# Side-chain swaps in a minibinder for cytochrome c oxidase assembly factor 6

The target is cytochrome c oxidase assembly factor 6 from Saccharomycetales.

Target sequence: MGLFSSSSGADESAVQHPPKRGKRKECWDSRDKFFACLTANNIDNSLDPKSEDKVKTQCGDLRQDFEGKCVESWVKYFQEKRFADLKRARYIEKLESEGAQPLPFKLDNSRR

Starting binder sequence: QPGPGDKRLVRIEGENYVIDIYQDKEGPEVVKILFRNLKTGIEIYVYTPKSEAKEAVERLIESQ

Predicted starting complex, target first:
Amino acid sequence: MGLFSSSSGADESAVQHPPKRGKRKECWDSRDKFFACLTANNIDNSLDPKSEDKVKTQCGDLRQDFEGKCVESWVKYFQEKRFADLKRARYIEKLESEGAQPLPFKLDNSRR
Amino acid sequence: QPGPGDKRLVRIEGENYVIDIYQDKEGPEVVKILFRNLKTGIEIYVYTPKSEAKEAVERLIESQ
């Protein structure tokens, strides 16, 4: 029974510090869970004020976890990038449906 | 072949080809390249990131 100084109250004093925010893997994992929730709820732009209520209602706990594990600039950046990537993917789908194809030489010829 | 909203950024004319490059004014940084080979009549319709467009055009010309 180690109830002397090591457990002044609950173990929650040991988690008073937020997790080390420099750990990229924790940030990325929480990001991916939050983004999966956005996708499942058809939220394209999680930073759009018009989506705020839906994000809070459907994915709020995951958003809080993500915001707690990533530095603020990355939180903003990842959400902006997700929306940009989504728009690009949809645009490419549209282009391919209209007959456009990717470059036939994406192979590494530029070094030779 | 360009759709509504597409803006032609440039037309490049060579002896045996015409190249038009389009981008949707509100779209992502992806361009559409319409390459027409004037000797064969073959048209190549491709897309690429805008940042790669110059190299892509150069390679299309070389591959004619």

All structures and outcomes described here are predictions from a structural model, and none has been verified by measurement.

## Mutant 1: P28W and K32W

The starting binder serves as the first template, the design that a mutant is made from and compared with. Its loop residue P28 rests against target R88 and Y91, and K32, on strand 3, against target L95. With both swapped for tryptophan, the complex is predicted to be far looser than with the template.

The model cannot place this mutant reliably. Two bulky rings may be too much to fit against the target helix, though either could be responsible. Neither swap is kept.

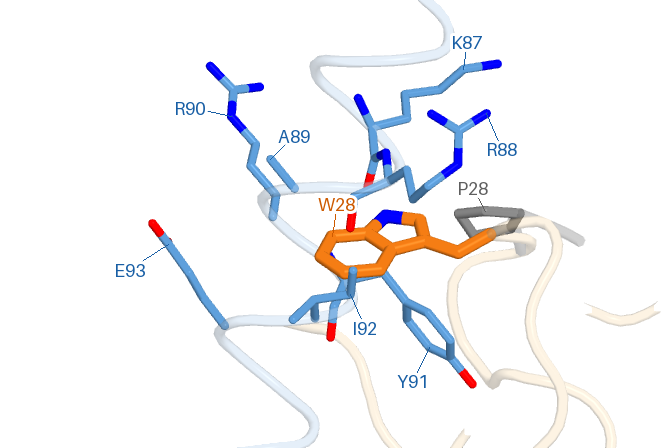
P28W near target residues K87 to E93, with the mutant laid onto the template's pose; the old side chain is gray, the new one orange and the target residues blue. Dashes in these pictures mark polar contacts in a single prediction; some don't hold up in repeat predictions, and the text doesn't count them.

## Mutant 2: V46G

Binder V46, on strand 4, contacts Q101, P102 and L103 in a target loop. Evaluated with glycine here, the binder is predicted to bind more strongly than the template.

G46 only grazes the target, and binder T48, R59 and L60 lose contacts, but binder Y47 gains a backbone hydrogen bond with target L103. Removing the side chain probably lets the two backbones pair more closely. This mutant becomes the template.

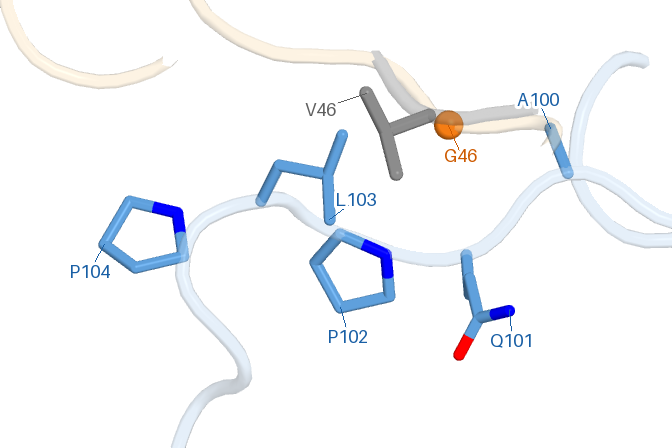
V46G beside target residues A100 to P104.

## Mutant 3: V30W and Y47N

Binder V30, on strand 3, lies against target R88 and Y91. Binder Y47, on strand 4, nestles among target I92, L95, E96, A100, Q101 and P102, and forms a hydrogen bond with E96. Together, V30W and Y47N are predicted to make the binder bind far worse.

No dependable bound structure emerges. Tryptophan may crowd the helix, while asparagine would fill little of the tyrosine's pocket, but the effects cannot be separated. The template stays.

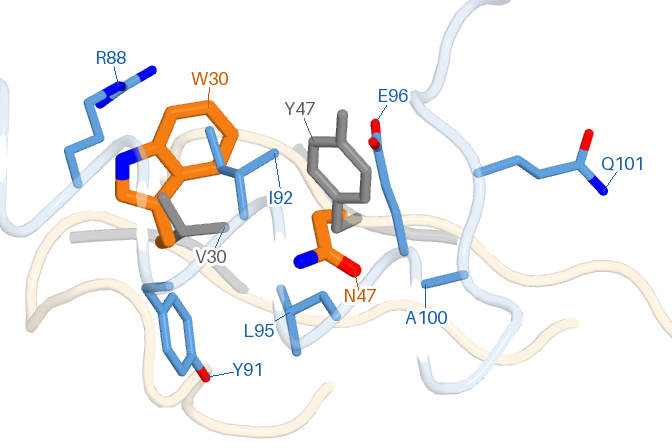
V30W and Y47N laid onto the template's pose, with target R88, Y91, I92, L95 and E96.

## Mutant 4: Y47F

The ring of binder Y47 sits where the target helix meets the loop, with its hydroxyl bonded to target E96. If we introduce Y47F, which removes only that hydroxyl, the model shows much looser binding.

Phenylalanine keeps the ring contacts and both backbone hydrogen bonds. The bond to E96 disappears, as does the contact of binder Y45 with target G99. In this template, the hydroxyl appears to provide an anchor that packing alone does not replace, so tyrosine stays.

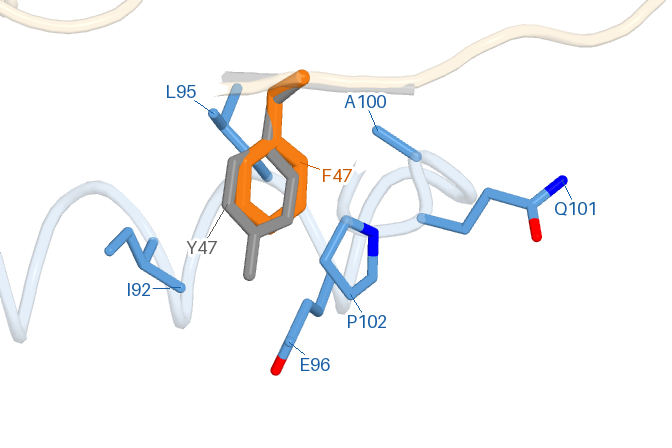
Y47F among target I92, L95, E96 and A100 to P102.

## Mutant 5: G27V

Binder G27 lies in a loop and makes no lasting contact with the target. In the G27V mutant, predicted recognition of the target is improved over the template.

Valine settles against target K87, R88 and Y91, while binder P28 lets go of R88 and Y91. Elsewhere, binder I44 meets target F105, and binder T48 regains target L103. Lysine and arginine have hydrocarbon stems beneath their charged tips, and with the tyrosine ring these probably make a good seat for a small hydrophobic group. G27V joins V46G in the template.

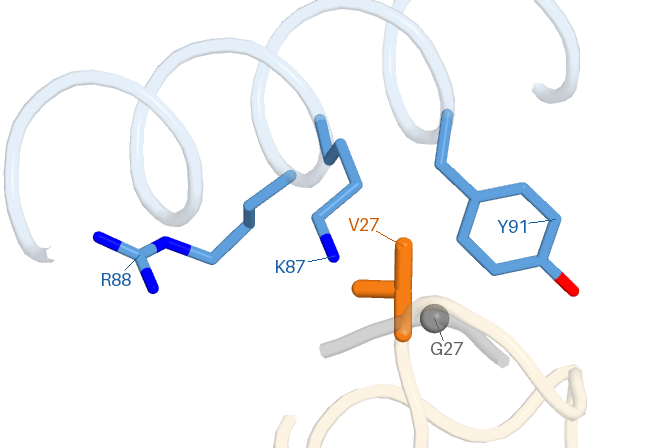
G27V beside target K87, R88 and Y91, with the old binder laid onto the new pose.

## Mutant 6: E58R

Binder E58, on helix 1, has no stable partner on the target. The binder bearing E58R is expected to stick about as well as the template.

Arginine finds no partner either, which probably explains why reversing the charge matters so little. Binder T48 loses its contact with target L103 at no evident cost. The swap is not kept.

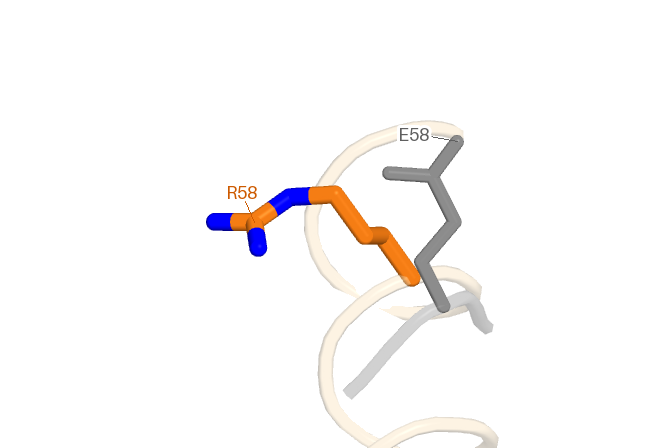
E58R, with no target residue close enough to be drawn.

## Mutant 7: V27F

Binder V27 touches target K87, R88 and Y91. The complex formed with the binder bearing V27F is predicted to be far looser than with the template.

Phenylalanine touches the same residues, and the loss of contact between binder T48 and target L103 also occurs harmlessly with E58R. The contacts therefore do not explain the drop, although a large ring may fit this surface less comfortably. Valine stays.

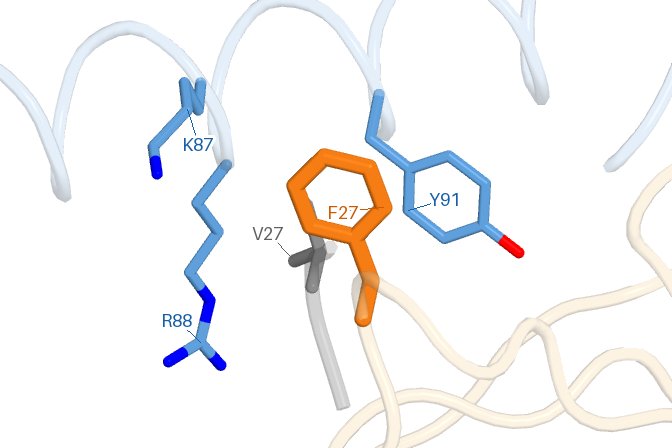
V27F against target K87, R88 and Y91.

## Mutant 8: V30M and Y47H

Binder V30 leans on target R88 and Y91, while binder Y47 fills its pocket and bonds to target E96. Evaluated with V30M and Y47H, the binder is predicted to bind much more weakly than the template.

Its position on the target becomes uncertain. Histidine is shorter and more polar than tyrosine and may not span the pocket, but the longer methionine could also contribute. Both swaps are dropped.

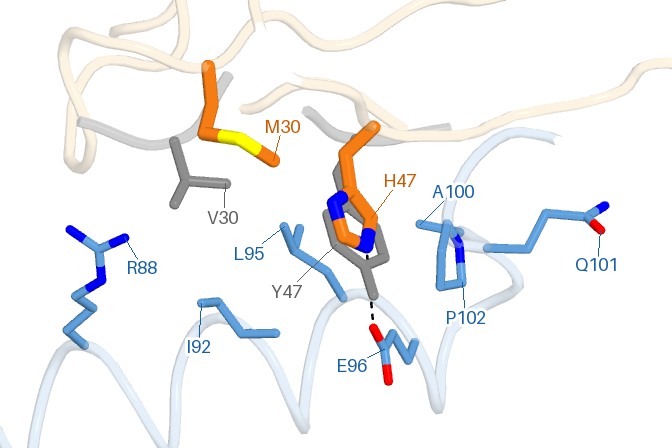
V30M and Y47H with target R88, I92, L95, E96 and A100 to P102.

## Mutant 9: E29D and V30F

Binder loop residue E29 only brushes target R88, and its neighbor V30 contacts target R88 and Y91. The prediction for E29D with V30F is that they make the binder bind far worse.

The model settles on no reliable arrangement, even though binder Y47 is intact. Crowding by a ring at position 30 is plausible, but that swap is not tested alone. The template is unchanged.

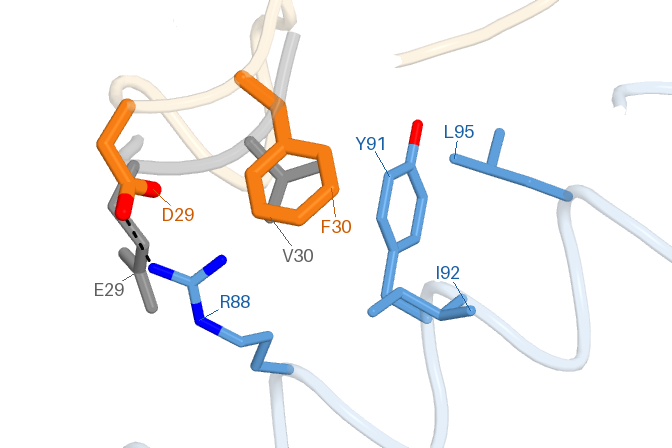
E29D and V30F near target R88, Y91, I92 and L95.

## Mutant 10: E29D and Y47F

Binder E29 makes glancing contact with target R88, and the hydroxyl of binder Y47 bonds to target E96. If we introduce E29D and Y47F, predicted binding holds about steady.

F47 again keeps the ring contacts and loses the bond to E96, while D29 forms a salt bridge with target R88. That bridge may offset the loss. However, this template also carries V27, which mutant 4 lacks, so D29 cannot be given sole credit. Neither swap is carried forward.

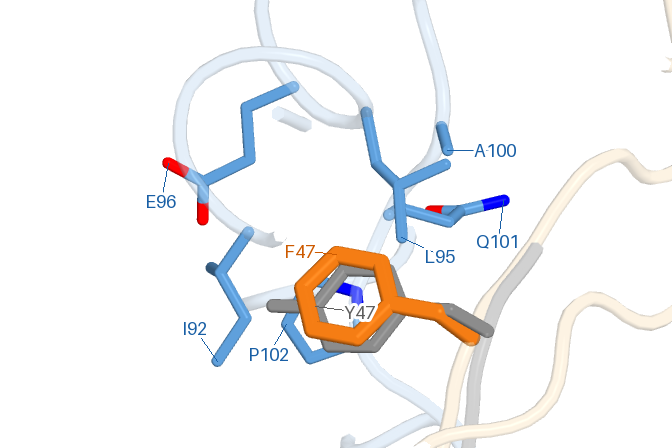
Y47F surrounded by target I92, L95, E96 and A100 to P102.

## Mutant 11: E29D and K32L

Binder E29 skims target R88, and binder K32 lies along target L95. In the mutant with E29D and K32L, predicted recognition is far poorer than in the template.

The binder docks differently: L32 meets target Y91, and D29 has no lasting contact. The aspartate's salt bridge thus seems to depend on its surroundings. Which swap drives the shift is unclear, and both are set aside.

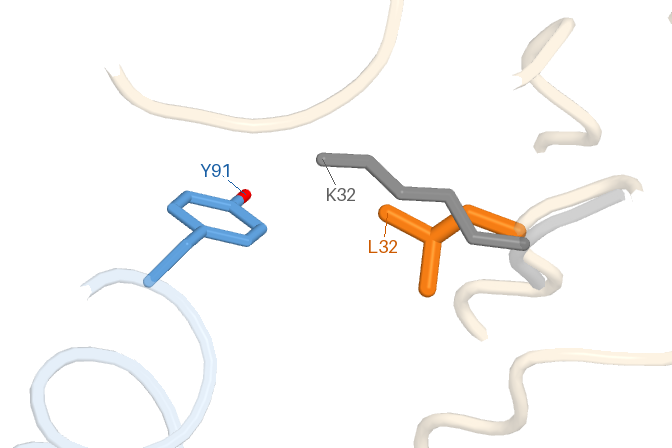
K32L beside target Y91, with the old binder laid onto the new pose.

## Mutant 12: D24N and Y45K

Binder loop residue D24 touches target Y91. On strand 4, binder Y45 contacts target E98, G99 and A100, with a hydrogen bond to E98 and a backbone pairing with target Q101. The complex with the binder bearing D24N and Y45K is predicted to be tighter than with the template.

N24 still touches Y91, now joined by binder D6. K45 retains G99, A100 and the pairing with Q101, and bonds to the backbone of E98. Binder I44 and T48 lose their packing against target F105 and L103, respectively.

Target E98 sits at the C-terminal end of a helix, where exposed carbonyls tend to welcome a positive group, so lysine may suit this spot. Removing the charge at binder position 24 could help too. Both swaps enter the template.

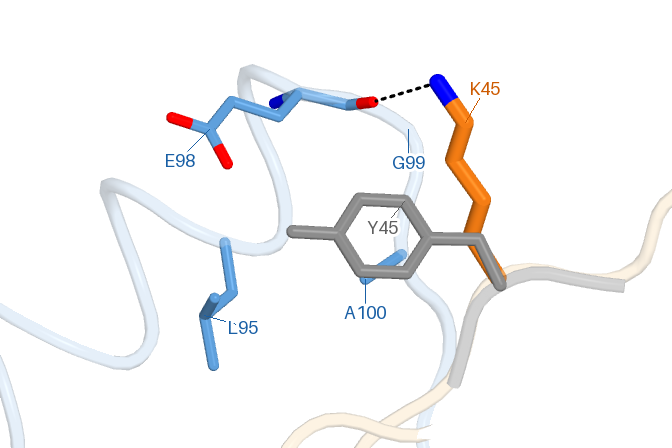
Y45K near target L95, E98, G99 and A100.

## Mutant 13: E58R

In the updated template, helix residue E58 still makes no persistent target contact. The binder bearing E58R is predicted to hold the target about as well as the template does.

Arginine also stays clear of the target, suggesting that this position lies outside the interface. Glutamate is retained.

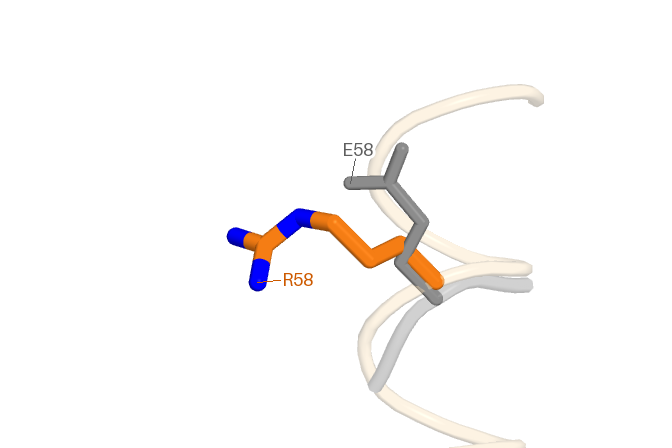
E58R on the binder, with no target residue near enough to show.

## Mutant 14: V30L and Y47T

Binder V30 contacts target R88 and Y91, and binder Y47 bridges the target's helix and loop. Evaluated with V30L and Y47T, the binder is expected to bind far more weakly than the template.

The model gives no trustworthy placement. Threonine is probably too short to fill the pocket or reach target E96, though leucine's share of the loss is unknown. The template stands.

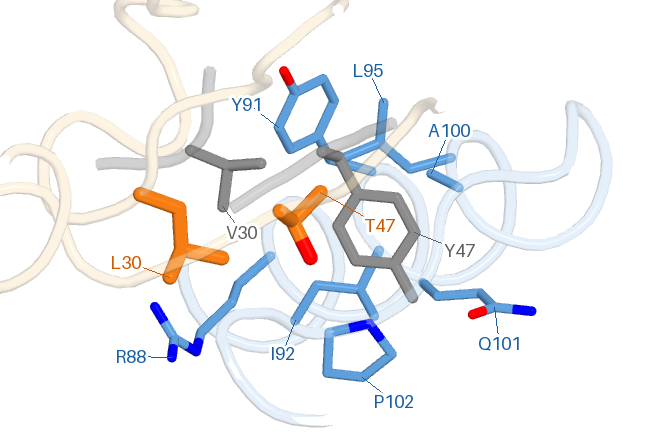
V30L and Y47T with target R88, Y91, I92, L95 and A100 to P102.

## Mutant 15: Y47I and A56L

Binder Y47 reaches from target I92 and E96 across to P102, while binder A56, on helix 1, lightly touches target L103 and P104. According to the model, Y47I and A56L make the binder bind much worse.

I47 keeps the backbone bonds but loses E96 and P102. L56 makes fuller contact with L103 and P104, while binder R59 loses its contact with P104. The added packing may fail to repay a partly empty pocket, or may itself disturb the fit. Neither swap is kept.

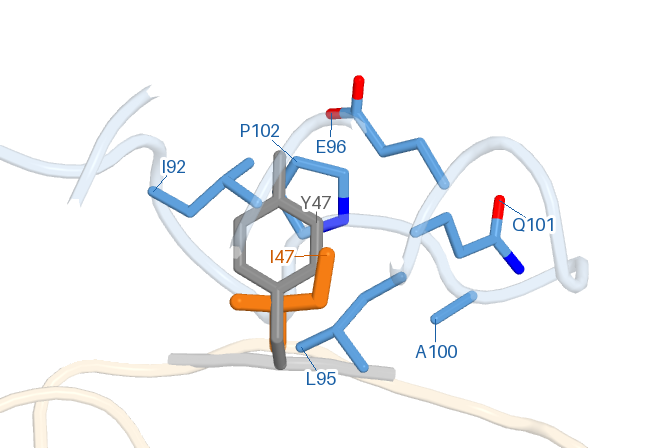
Y47I among target I92, L95, E96 and A100 to P102.

## Mutant 16: K45R and G46S

Binder K45 bonds to the backbone of target E98, and binder G46 just grazes target A100, Q101 and L103. If we introduce K45R and G46S, we see looser predicted binding.

Arginine keeps the charge but loses the bond to E98. Serine rests against L103, and binder R59 loses target P104. Either the missing bond or the return of a side chain at position 46 could account for the decline; the latter would agree with glycine's advantage over valine. The template keeps K45 and G46.

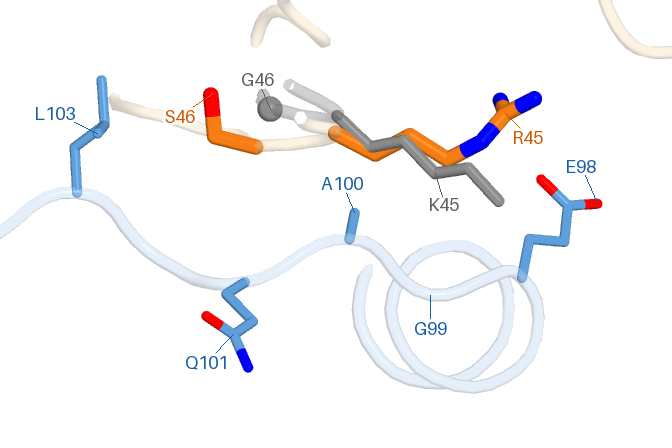
K45R and G46S beside target E98 to Q101 and L103.

## Mutant 17: Y47V and T48V

Binder Y47 occupies the pocket beside target L95 and E96, and its strand neighbor T48 forms a hydrogen bond with the backbone of target L103. With valine at both positions, predicted recognition is far poorer than in the template.

V47 keeps its backbone bonds but packs only against L95. V48 touches L103 but has no hydroxyl to bond with it. Backbone pairing alone seems unable to make up for these side-chain losses, and both swaps are discarded.

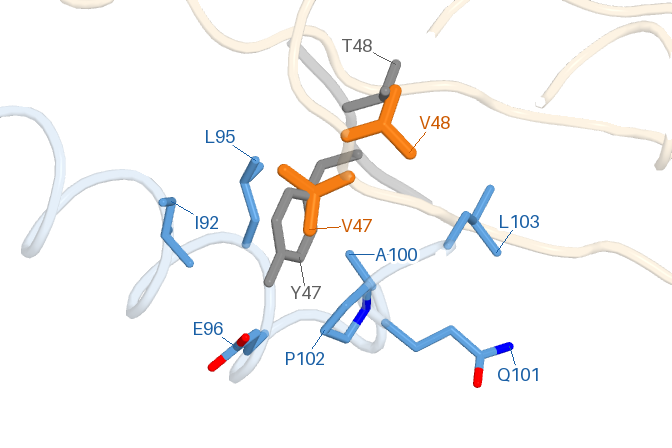
Y47V and T48V with target I92, L95, E96 and A100 to L103.

## Mutant 18: Y47L

Binder Y47 touches I92, L95 and E96 on the target helix and A100 to P102 on the target loop. The binder bearing Y47L alone is predicted to stick less well than the template.

Leucine holds L95, A100, P102 and the backbone bonds, but gives up I92, E96 and packing against Q101. Binder R59 gains target L107. Leucine appears to be a partial substitute, though the contacts do not clearly explain why it costs less here than phenylalanine does in mutant 4, on a different template. Tyrosine stays.

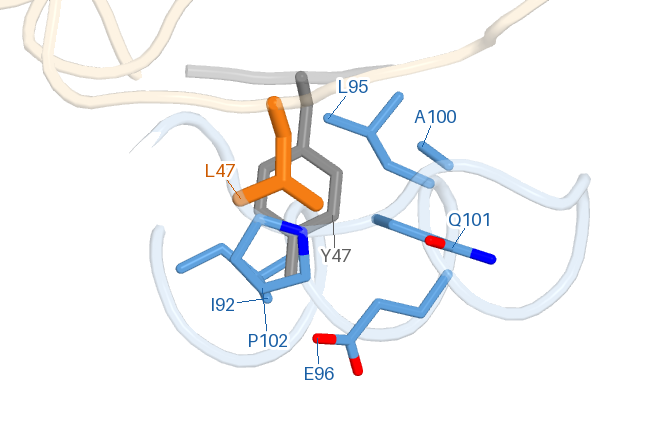
Y47L among target I92, L95, E96 and A100 to P102.

## Mutant 19: V30I and K32L

Binder V30 sits against target R88 and Y91. Binder K32 contacts target L95 and, in this template, forms a salt bridge with target E98. The modelled complex with V30I and K32L is about as tight as with the template.

Both new side chains preserve the packing, although the salt bridge is lost. That bridge may contribute little, or isoleucine may compensate for it. The template is unchanged.

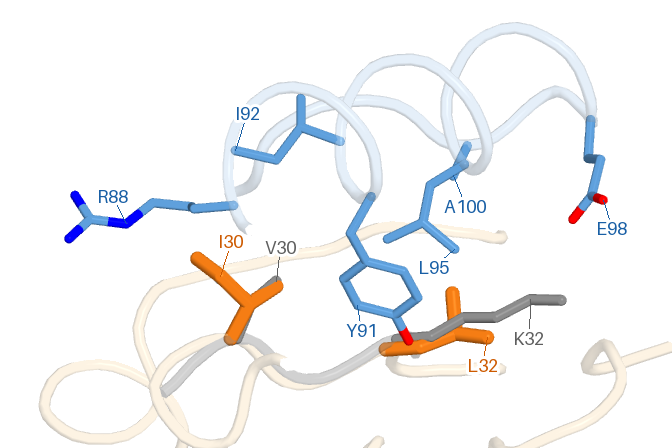
V30I and K32L near target R88, Y91, L95 and E98.

## The resulting binder: D24N, G27V, Y45K and V46G

The best design overall is mutant 12, which is predicted to bind far better than the starting binder, with a confidently modelled interface.

Final binder sequence: QPGPGDKRLVRIEGENYVIDIYQNKEVPEVVKILFRNLKTGIEIKGYTPKSEAKEAVERLIESQ

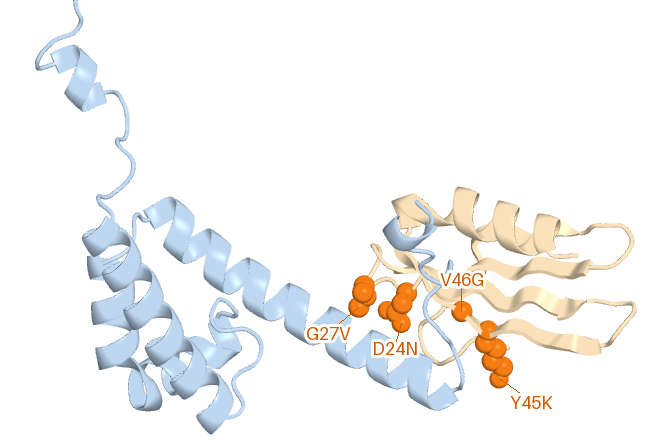
The whole final complex, with the target pale blue, the binder pale orange and the side chains that differ from the start as orange spheres.

## What this target wants from a binder

The predictions favor a binder strand that pairs with the backbone of target Q101 and L103. Tyrosine is preferred at binder position 47, where it fills the pocket between helix and loop and bonds to target E96. Glycine at 46 appears to ease the pairing. On either side, the favored design has lysine at 45 and threonine at 48, which bond to the backbones of target E98 and L103, although neither is tested alone.

Against K87, R88 and Y91 on the target helix, the predictions favor compact hydrophobic side chains: valine at binder position 27 and valine, or possibly isoleucine, at 30. Binder D6 and N24 also meet target Y91. Salt bridges join binder E26, E29 and K32 to target K87, R88 and E98, respectively, but their individual worth is unproven, and leucine at 32 is tolerated in one combination and not in another.

The predictions argue against phenylalanine at binder position 27 and against smaller side chains at 47, where even phenylalanine breaks even only in the mutant that also carries E29D. Paired swaps suggest, less firmly, avoiding large rings at 28, 30 and 32. Reversing the charge at binder position 58, away from the target, brings no predicted gain.